# Recognizing a mixed-charge surface on DNA polymerase I

A surface that mixes acids and bases is a demanding partner, because a charge that complements one side chain may repel its neighbor. Here an antibody Fv faces such a site, formed by helices and a loop in the 5'-3' exonuclease domain of Mycobacterium bovis DNA polymerase I. All structures and outcomes come from computational prediction, and none from experiment.

Target: TPRQYPDFAALRGDPSDNLPGIPGVGEKTAAKWIAEYGSLRSLVDNVDAVRGKVGDALRANLASVVRNRELTDLVRDVPLAQTPDTLRLQPWDR

Starting Fv: VH: QVQLVQSGAEVKKPGASVKVSCKGSGYTFTSHYIHWVRQAPGQRLEWIGEIYPGDGDTYYNQKFKGRVTLTVDISASTAYMELSSLRSEDTAVYYCARRSLLGGGIIALDVWGQGTLVTVSS VL: DVVMTQSPLSLPVTPGEPASISCRSSQSLVHSSGNTYLNWYLQKPGQSPQLLIYGVSNRASGVPDRFSGSGSGTDFTLKISRVEAEDVGVYYCMQLSKDLDTFGQGTKVEIK

Structure prediction before any mutation:
């Protein structure tokens, strides 16, 4: 959902905002985690149950993921961005 | 209302394969991992592996890697566990179980199938 | 990997009396998130396992409040404050981690 995009972007990265993602975590994995856990916070709270290489990558990059999520919040909390394109409802820009 | 219904008991000879089915109903099948667990007579429950039906992603207990294959048929809301090169020590009740995010944001296996007895005998 | 050890393995009880089951893990179950994935299951005679307690102390939906869980680190306990006839069966502790799920040996609770 649109409410989940900041969490999705924190995991996958967002080239339009210069937010690097987690190595090995793409669109599909990020979407799966958000669908299962509902939010980045819930995913982080359950990080020690996430399996496979992508789980290892997530655990190794938790500080970066949390920082990306905070940066995404700051961008949304700052008054209207300098260009109209930053208000798009479908921010799947890669 | 949430249910996992498994296929019936199987009798197999050593060296054969068995495929157990697990049909989910009453929930969004593609949004919950399905775990497989077995229980040999007089033994503890033993975890086999898990599959995410939404994308088919799997993770296996190392002890079974190479002999077990987990698959799903999304259109039938059914998960499958296939175990090959059967031995007598594979005789067990095989269970499927759904993983869910419960209160407090904690995941757990909350719904289990009725179990499928697989007997491997000469 | 993580070994789960239960005691006692057999627990005959008198109806109305309390029961206590211990579960010890070979490694600390405290994870970096602060959560502990220690669950308790009951397998009644002829039935599949059913979830009783998750995350150490949370009762699953429909589980009576006579069941309680506690513990931390490597030592965990399931208590039944007043055992009833329908509580008979085998109780299992279980841990979930990034590598694999493991179960205790089971504790058979029966009416003496």
């Amino acid at each position: 959902t649109p409410r989940q995009y900041p969490d999705f972007a924190a995991l996958r990265g967002d080239p339009s905002d210069n937010l690097p993602g987690i190595p090995g975590v793409g669109e599909k994995t990020a979407a799966k985690w958000i669908a299962e856990y509902g939010s980045l916070r819930s995913l982080v709270d359950n990080v020690d149950a996430v399996r496979g290489k992508v789980g290892d990558a997530l655990r190794a990059n938790l500080a970066s993921v949390v920082r990306n999520r905070e940066l995404t919040d700051l961008v949304r909390d700052v008054p209207l961005a300098q260009t109209p394109d930053t208000l798009r409802l479908q921010p799947w820009d890669r | 209302q949430v249910q996992l219904v498994q296929s019936g008991a199987e009798v197999k000879k050593p060296g054969a394969s068995v495929k157990v089915s697990c049909k989910g109903s009453g929930y969004t099948f593609t949004s919950h991992y399905i775990h497989w667990v077995r229980q040999a007579p007089g033994q503890r429950l033993e975890w086999i592996g898990e599959i995410y039906p939404g994308d088919g992603d799997t993770y296996y207990n190392q002890k079974f890697k190479g002999r077990v294959t987990l698959t799903v048929d999304i259109s039938a809301s059914t998960a499958y566990m296939e175990l090959s090169s059967l031995r007598s020590e594979d005789t067990a009740v095989y269970y499927c179980a759904r993983r869910s995010l419960l209160g407090g944001g904690i995941i757990a296996l909350d719904v289990w199938g009725q179990g499928t007895l697989v007997t491997v005998s000469s | 990997d993580v070994v789960m050890t239960q005691s006692p393995l057999s627990l005959p009880v008198t109806p109305g009396e309390p029961a206590s089951i211990s579960c010890r893990s070979s490694q600390s179950l405290v994870h970096s998130s602060g959560n502990t994935y220690l669950n308790w299951y009951l397998q009644k005679p002829g039935q599949s396992p059913q979830l009783l307690i998750y995350g150490v102390s949370n009762r699953a939906s429909g589980v009576p409040d006579r069941f309680s869980g506690s513990g931390s680190g490597t030592d965990f306990t399931l208590k039944i404050s007043r055992v009833e006839a329908e509580d008979v069966g085998v109780y299992y502790c279980m841990q979930l981690s990034k590598d694999l799920d493991t179960f205790g040996q089971g504790t058979k609770v029966e009416i003496k």

H: and L: mark the binder's heavy and light chains, each numbered sequentially. Unprefixed residues belong to the target. Each step mutates the reference, the best design so far.

Initially, H:Asp55 and H:Asp57 form salt bridges with Lys32, H:Glu50 and L:Asp101 with Arg51, and H:Arg99 with Glu36. CDR-L1 meets Asp45, Asn46 and Asp48.

## Step 1

With H:p.Ile107Ala + L:p.His31Asn, predicted affinity decreases sharply, and the pair is discarded. In the reference, H:Ile107 of CDR-H3 rests against Ala49, and L:His31 of CDR-L1 against Asp48. The mutant cannot be placed reliably. Smaller side chains may sacrifice packing, but neither mutation can be singled out.

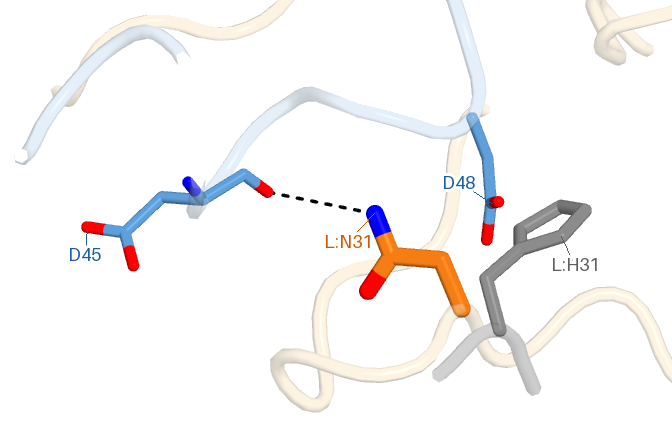
L:p.His31Asn beside Asp45 and Asp48, with the old side chain gray, the new one orange and target residues blue. Dashes in these pictures mark polar contacts in a single prediction; only those that persist from model to model count as bonds in the text.

## Step 2

H:p.Ile107Phe + L:p.His31Lys + L:p.Tyr37His leaves predicted affinity about the same, and the reference stands. H:Phe107 exchanges Ala49 for the target's Tyr37 and Asn46, while L:Lys31 still meets Asp48. L:His37 keeps the hydrogen bond to Asn46 but loses contact with Ala49 and the bond to the Asp45 backbone. Gains and losses may cancel.

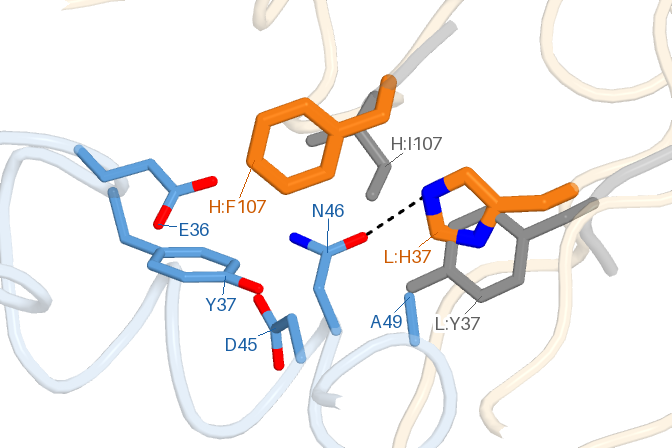
H:p.Ile107Phe + L:p.Tyr37His near the target's Tyr37, Asp45, Asn46 and Ala49.

## Step 3

H:p.Asp57Tyr causes a large decrease in predicted affinity and is dropped. This CDR-H2 aspartate pairs with Lys32, a salt bridge that neutral tyrosine cannot form. Lost charge is a plausible cause, although without a dependable model of the mutant complex, added bulk cannot be excluded.

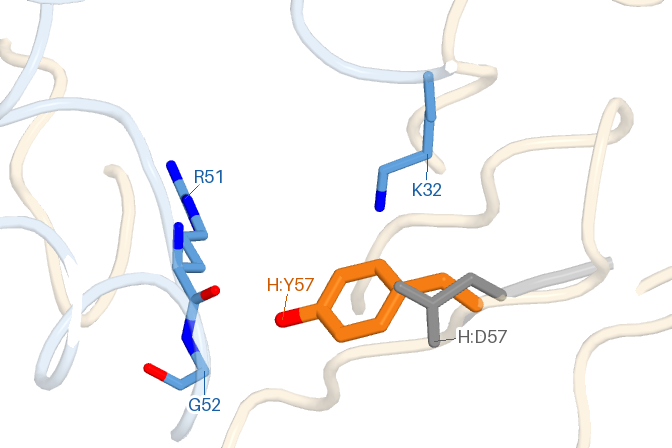
H:p.Asp57Tyr with Lys32, Arg51 and Gly52.

## Step 4

After H:p.Tyr52Phe + L:p.His31Tyr + L:p.Ser97Met, predicted affinity is essentially unchanged, and nothing is adopted. H:Phe52 lies against Lys32 as tyrosine does, suggesting that the hydroxyl is dispensable. L:Tyr31 preserves the Asp48 contact. In CDR-L3, L:Met97 retains the hydrogen bond to Arg51, which uses the binder's backbone.

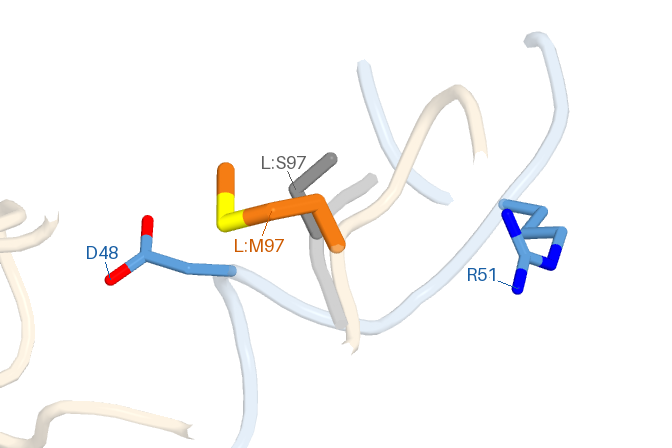
L:p.Ser97Met next to Asp48 and Arg51.

## Step 5

H:p.Leu101Lys + L:p.Leu100Gln holds predicted affinity level, so the reference remains. H:Leu101 leans on the target's Tyr37, whereas lysine hydrogen-bonds to the Ala35 backbone. L:Gln100, like leucine, only grazes Arg51. The Fv also docks differently, so more changes here than one nonpolar contact for a polar one.

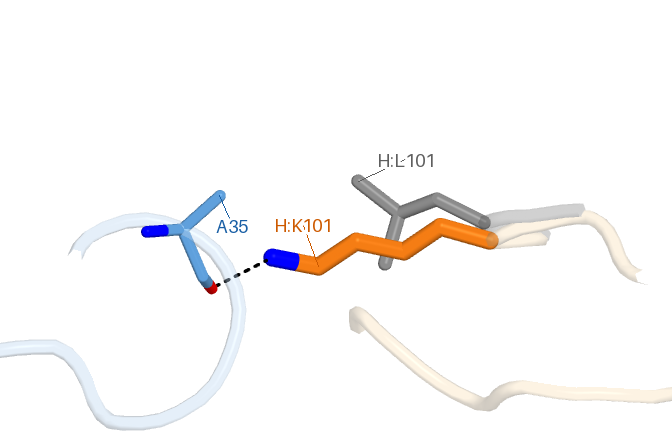
H:p.Leu101Lys near Ala35, with the old binder superimposed on the new pose.

## Step 6

With L:p.Ser33Arg + L:p.Asn35Lys + L:p.Leu100Thr, predicted affinity increases, giving a new reference. L:Ser33 and L:Asn35 each hydrogen-bond to the Asp45 backbone. In their place, L:Arg33 forms a salt bridge with Asp45 and reaches Val44 and Val47, while L:Lys35 lies against Asp45. L:Thr100 adds a backbone hydrogen bond to Arg51. Long cationic side chains plausibly suit this acid and its nonpolar neighbors, but the gain belongs to the three mutations together.

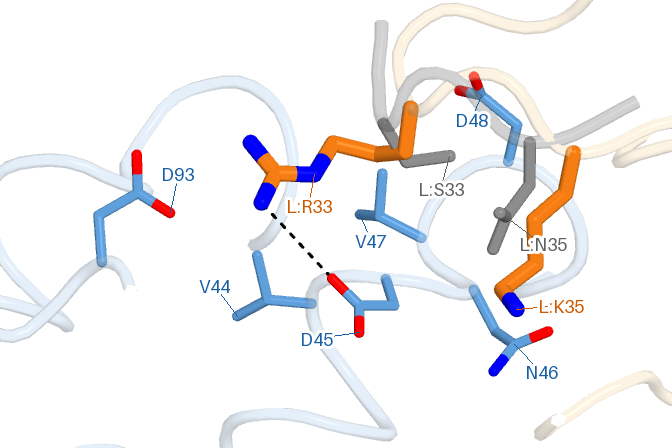
L:p.Ser33Arg + L:p.Asn35Lys facing the segment from Val44 to Asp48.

## Step 7

H:p.Arg99Glu + L:p.His31Tyr + L:p.Ser97Asn makes little difference to predicted affinity and is not kept. H:Glu99 replaces the salt bridge to Glu36 with an encounter between two acids. L:Tyr31 and L:Asn97 maintain the Asp48 and Arg51 contacts. Elsewhere several contacts disappear, but new ones may compensate, including a hydrogen bond from H:Tyr59 to the Arg51 backbone.

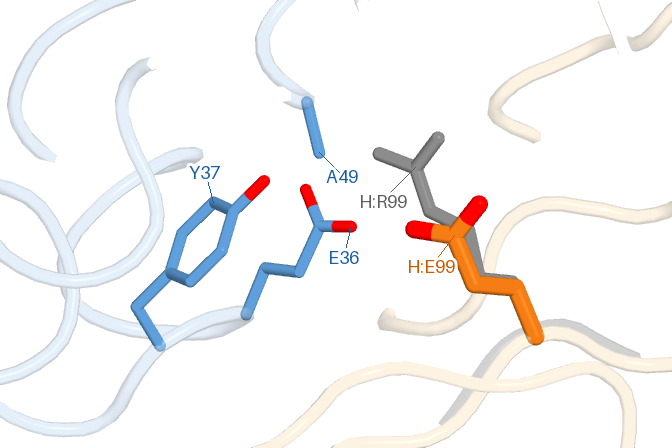
H:p.Arg99Glu among the target's Glu36, Tyr37 and Ala49.

## Step 8

L:p.His31Gly increases predicted affinity slightly and is carried forward. Removing the ring nearly abolishes this position's contact with Asp48, while H:Ile107 regains the Ala49 contact lost in step 6. Glycine may let CDR-L1 settle more easily, though the contacts offer no clear explanation.

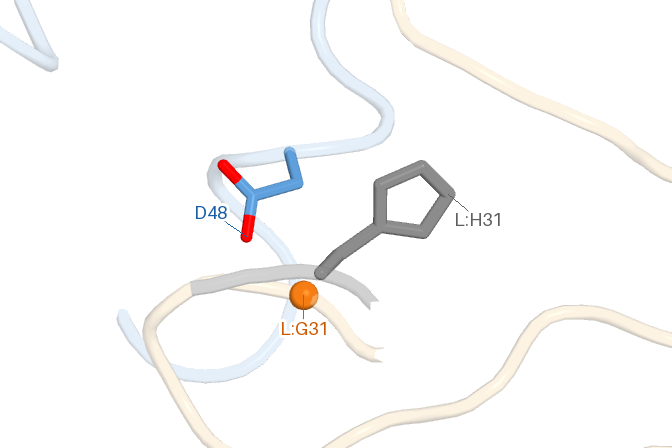
L:p.His31Gly opposite Asp48.

## Step 9

Under L:p.Arg33Met + L:p.Lys35Arg + L:p.Lys98Tyr, predicted affinity decreases, and the set is rejected. L:Met33 keeps Val44 but loses Asp45, whose salt bridge passes to L:Arg35. L:Tyr98 retains the backbone bond to Arg51 but gives up the Arg59 contact and the main-chain bond to Asp48. The hydrogen bond between L:Tyr37 and Asn46 also disappears. A relocated salt bridge apparently cannot cover these combined losses.

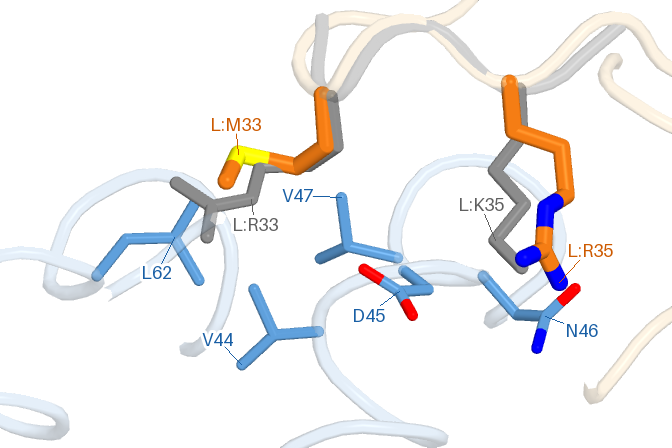
L:p.Arg33Met + L:p.Lys35Arg near Val44 and Asp45, with the old binder overlaid on the new pose.

## Step 10

H:p.Gly104Ser + H:p.Ile106Thr scarcely moves predicted affinity, and the reference is retained. Before and after, the first CDR-H3 position has no persistent partner and the second merely brushes Asn46. The new hydroxyls seem to find little to engage.

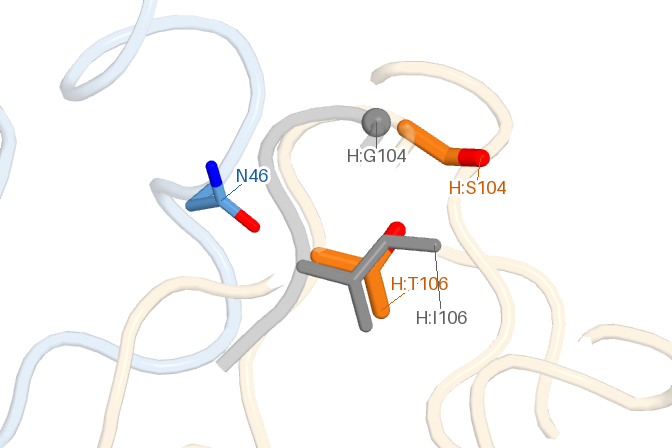
H:p.Gly104Ser + H:p.Ile106Thr with Asn46.

## Step 11

L:p.Leu96Ile + L:p.Ser97Asn brings a slight increase in predicted affinity, and both mutations join the reference. L:Leu96 sits against Ala49, whereas isoleucine only skims Ala49 and Arg51. L:Asn97 preserves the backbone bond to Arg51. Nearby, the positive charges of L:Lys98 and Arg59 are no longer close, so reduced repulsion may contribute.

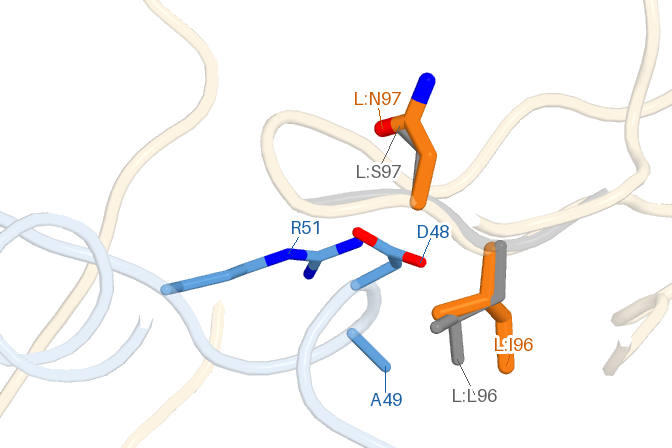
L:p.Leu96Ile + L:p.Ser97Asn beside Asp48, Ala49 and Arg51.

## Step 12

With H:p.Tyr33Arg + L:p.Lys35Thr, predicted affinity stays about level, and neither is kept. In CDR-H1, arginine turns tyrosine's contact with Glu36 into a salt bridge but also approaches Lys32, so repulsion may offset attraction. L:Thr35 trades packing against Asp45 for a hydrogen bond to its backbone.

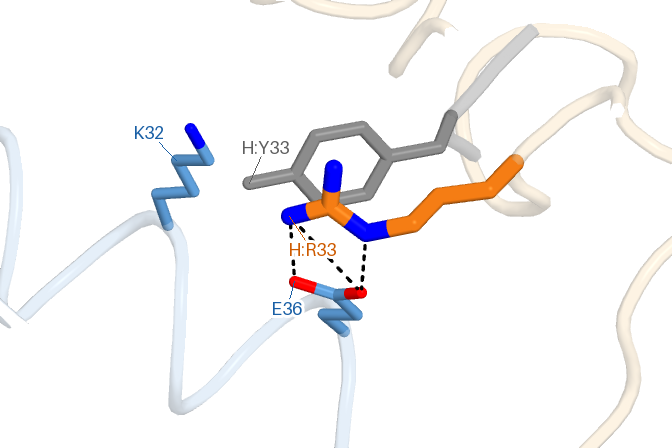
H:p.Tyr33Arg with Lys32 and Glu36.

## Step 13

H:p.Gly103Glu + H:p.Ile107Leu increases predicted affinity, and the mutant becomes the reference. H:Glu103, like glycine, makes no lasting target contact. H:Leu107 rests on the target's Tyr37, as isoleucine does by this stage. Leucine's branching might fit the ring better, or glutamate might influence the loop, but the contacts do not explain the gain.

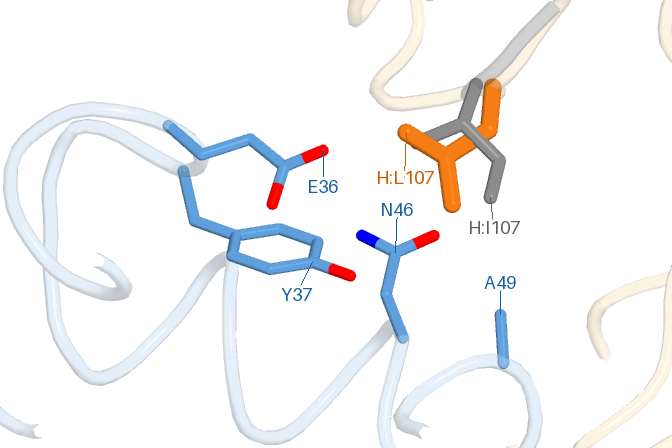
H:p.Ile107Leu among the target's Glu36, Tyr37, Asn46 and Ala49.

## Step 14

H:p.Ser31Asn + L:p.Thr100Leu has no appreciable effect on predicted affinity and is set aside. H:Asn31 remains peripheral, grazing Ala35 as well as Glu36. The restored L:Leu100 keeps the backbone bond to Arg51, which evidently does not require threonine here.

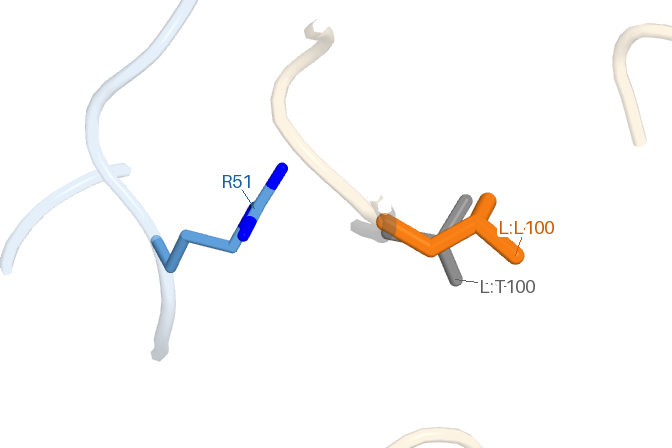
L:p.Thr100Leu beside Arg51.

## The resulting design

The best design is that of step 13: VH: QVQLVQSGAEVKKPGASVKVSCKGSGYTFTSHYIHWVRQAPGQRLEWIGEIYPGDGDTYYNQKFKGRVTLTVDISASTAYMELSSLRSEDTAVYYCARRSLLEGGILALDVWGQGTLVTVSS VL: DVVMTQSPLSLPVTPGEPASISCRSSQSLVGSRGKTYLNWYLQKPGQSPQLLIYGVSNRASGVPDRFSGSGSGTDFTLKISRVEAEDVGVYYCMQINKDTDTFGQGTKVEIK

It combines the mutations of steps 6, 8, 11 and 13. Its predicted affinity is far above that of the start, and its interface is modelled with moderate confidence.

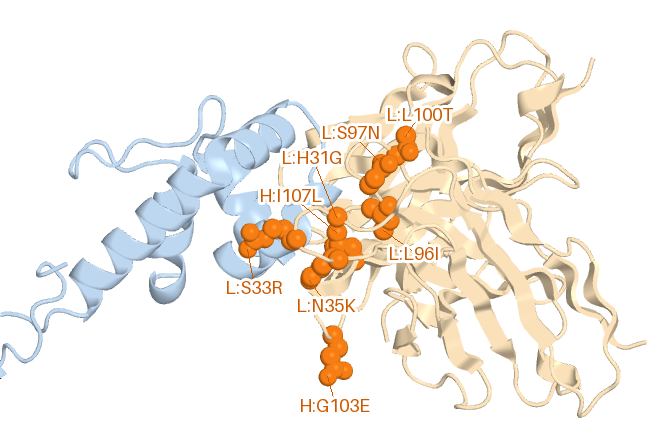
The final complex, with the target pale blue, the binder pale orange and side chains that differ from the start as orange spheres.

## What the target asks of a binder

The predictions favor charge matched locally: acids at H:55 and H:57 for Lys32, acids at H:50 and L:101 for Arg51, and arginine at L:33 for Asp45. Of these, only H:57 is tested alone. Aromatic residues at H:47, H:52 and H:59 flank the two target bases, and L:Tyr37 hydrogen-bonds to Asn46.

The favored design also has a sizeable hydrophobic residue, leucine, at H:107, gained together with glutamate at H:103, and glycine at L:31. CDR-L3 holds Asp48 and Arg51 largely through its backbone, allowing varied side chains at L:97 and L:100.

The predictions argue against replacing H:Asp57 with a bulky neutral residue. Less directly, they disfavor truncating H:107 or giving up L:Arg33 together with L:Lys98. Adding a cation near both Glu36 and Lys32 shows no computed benefit.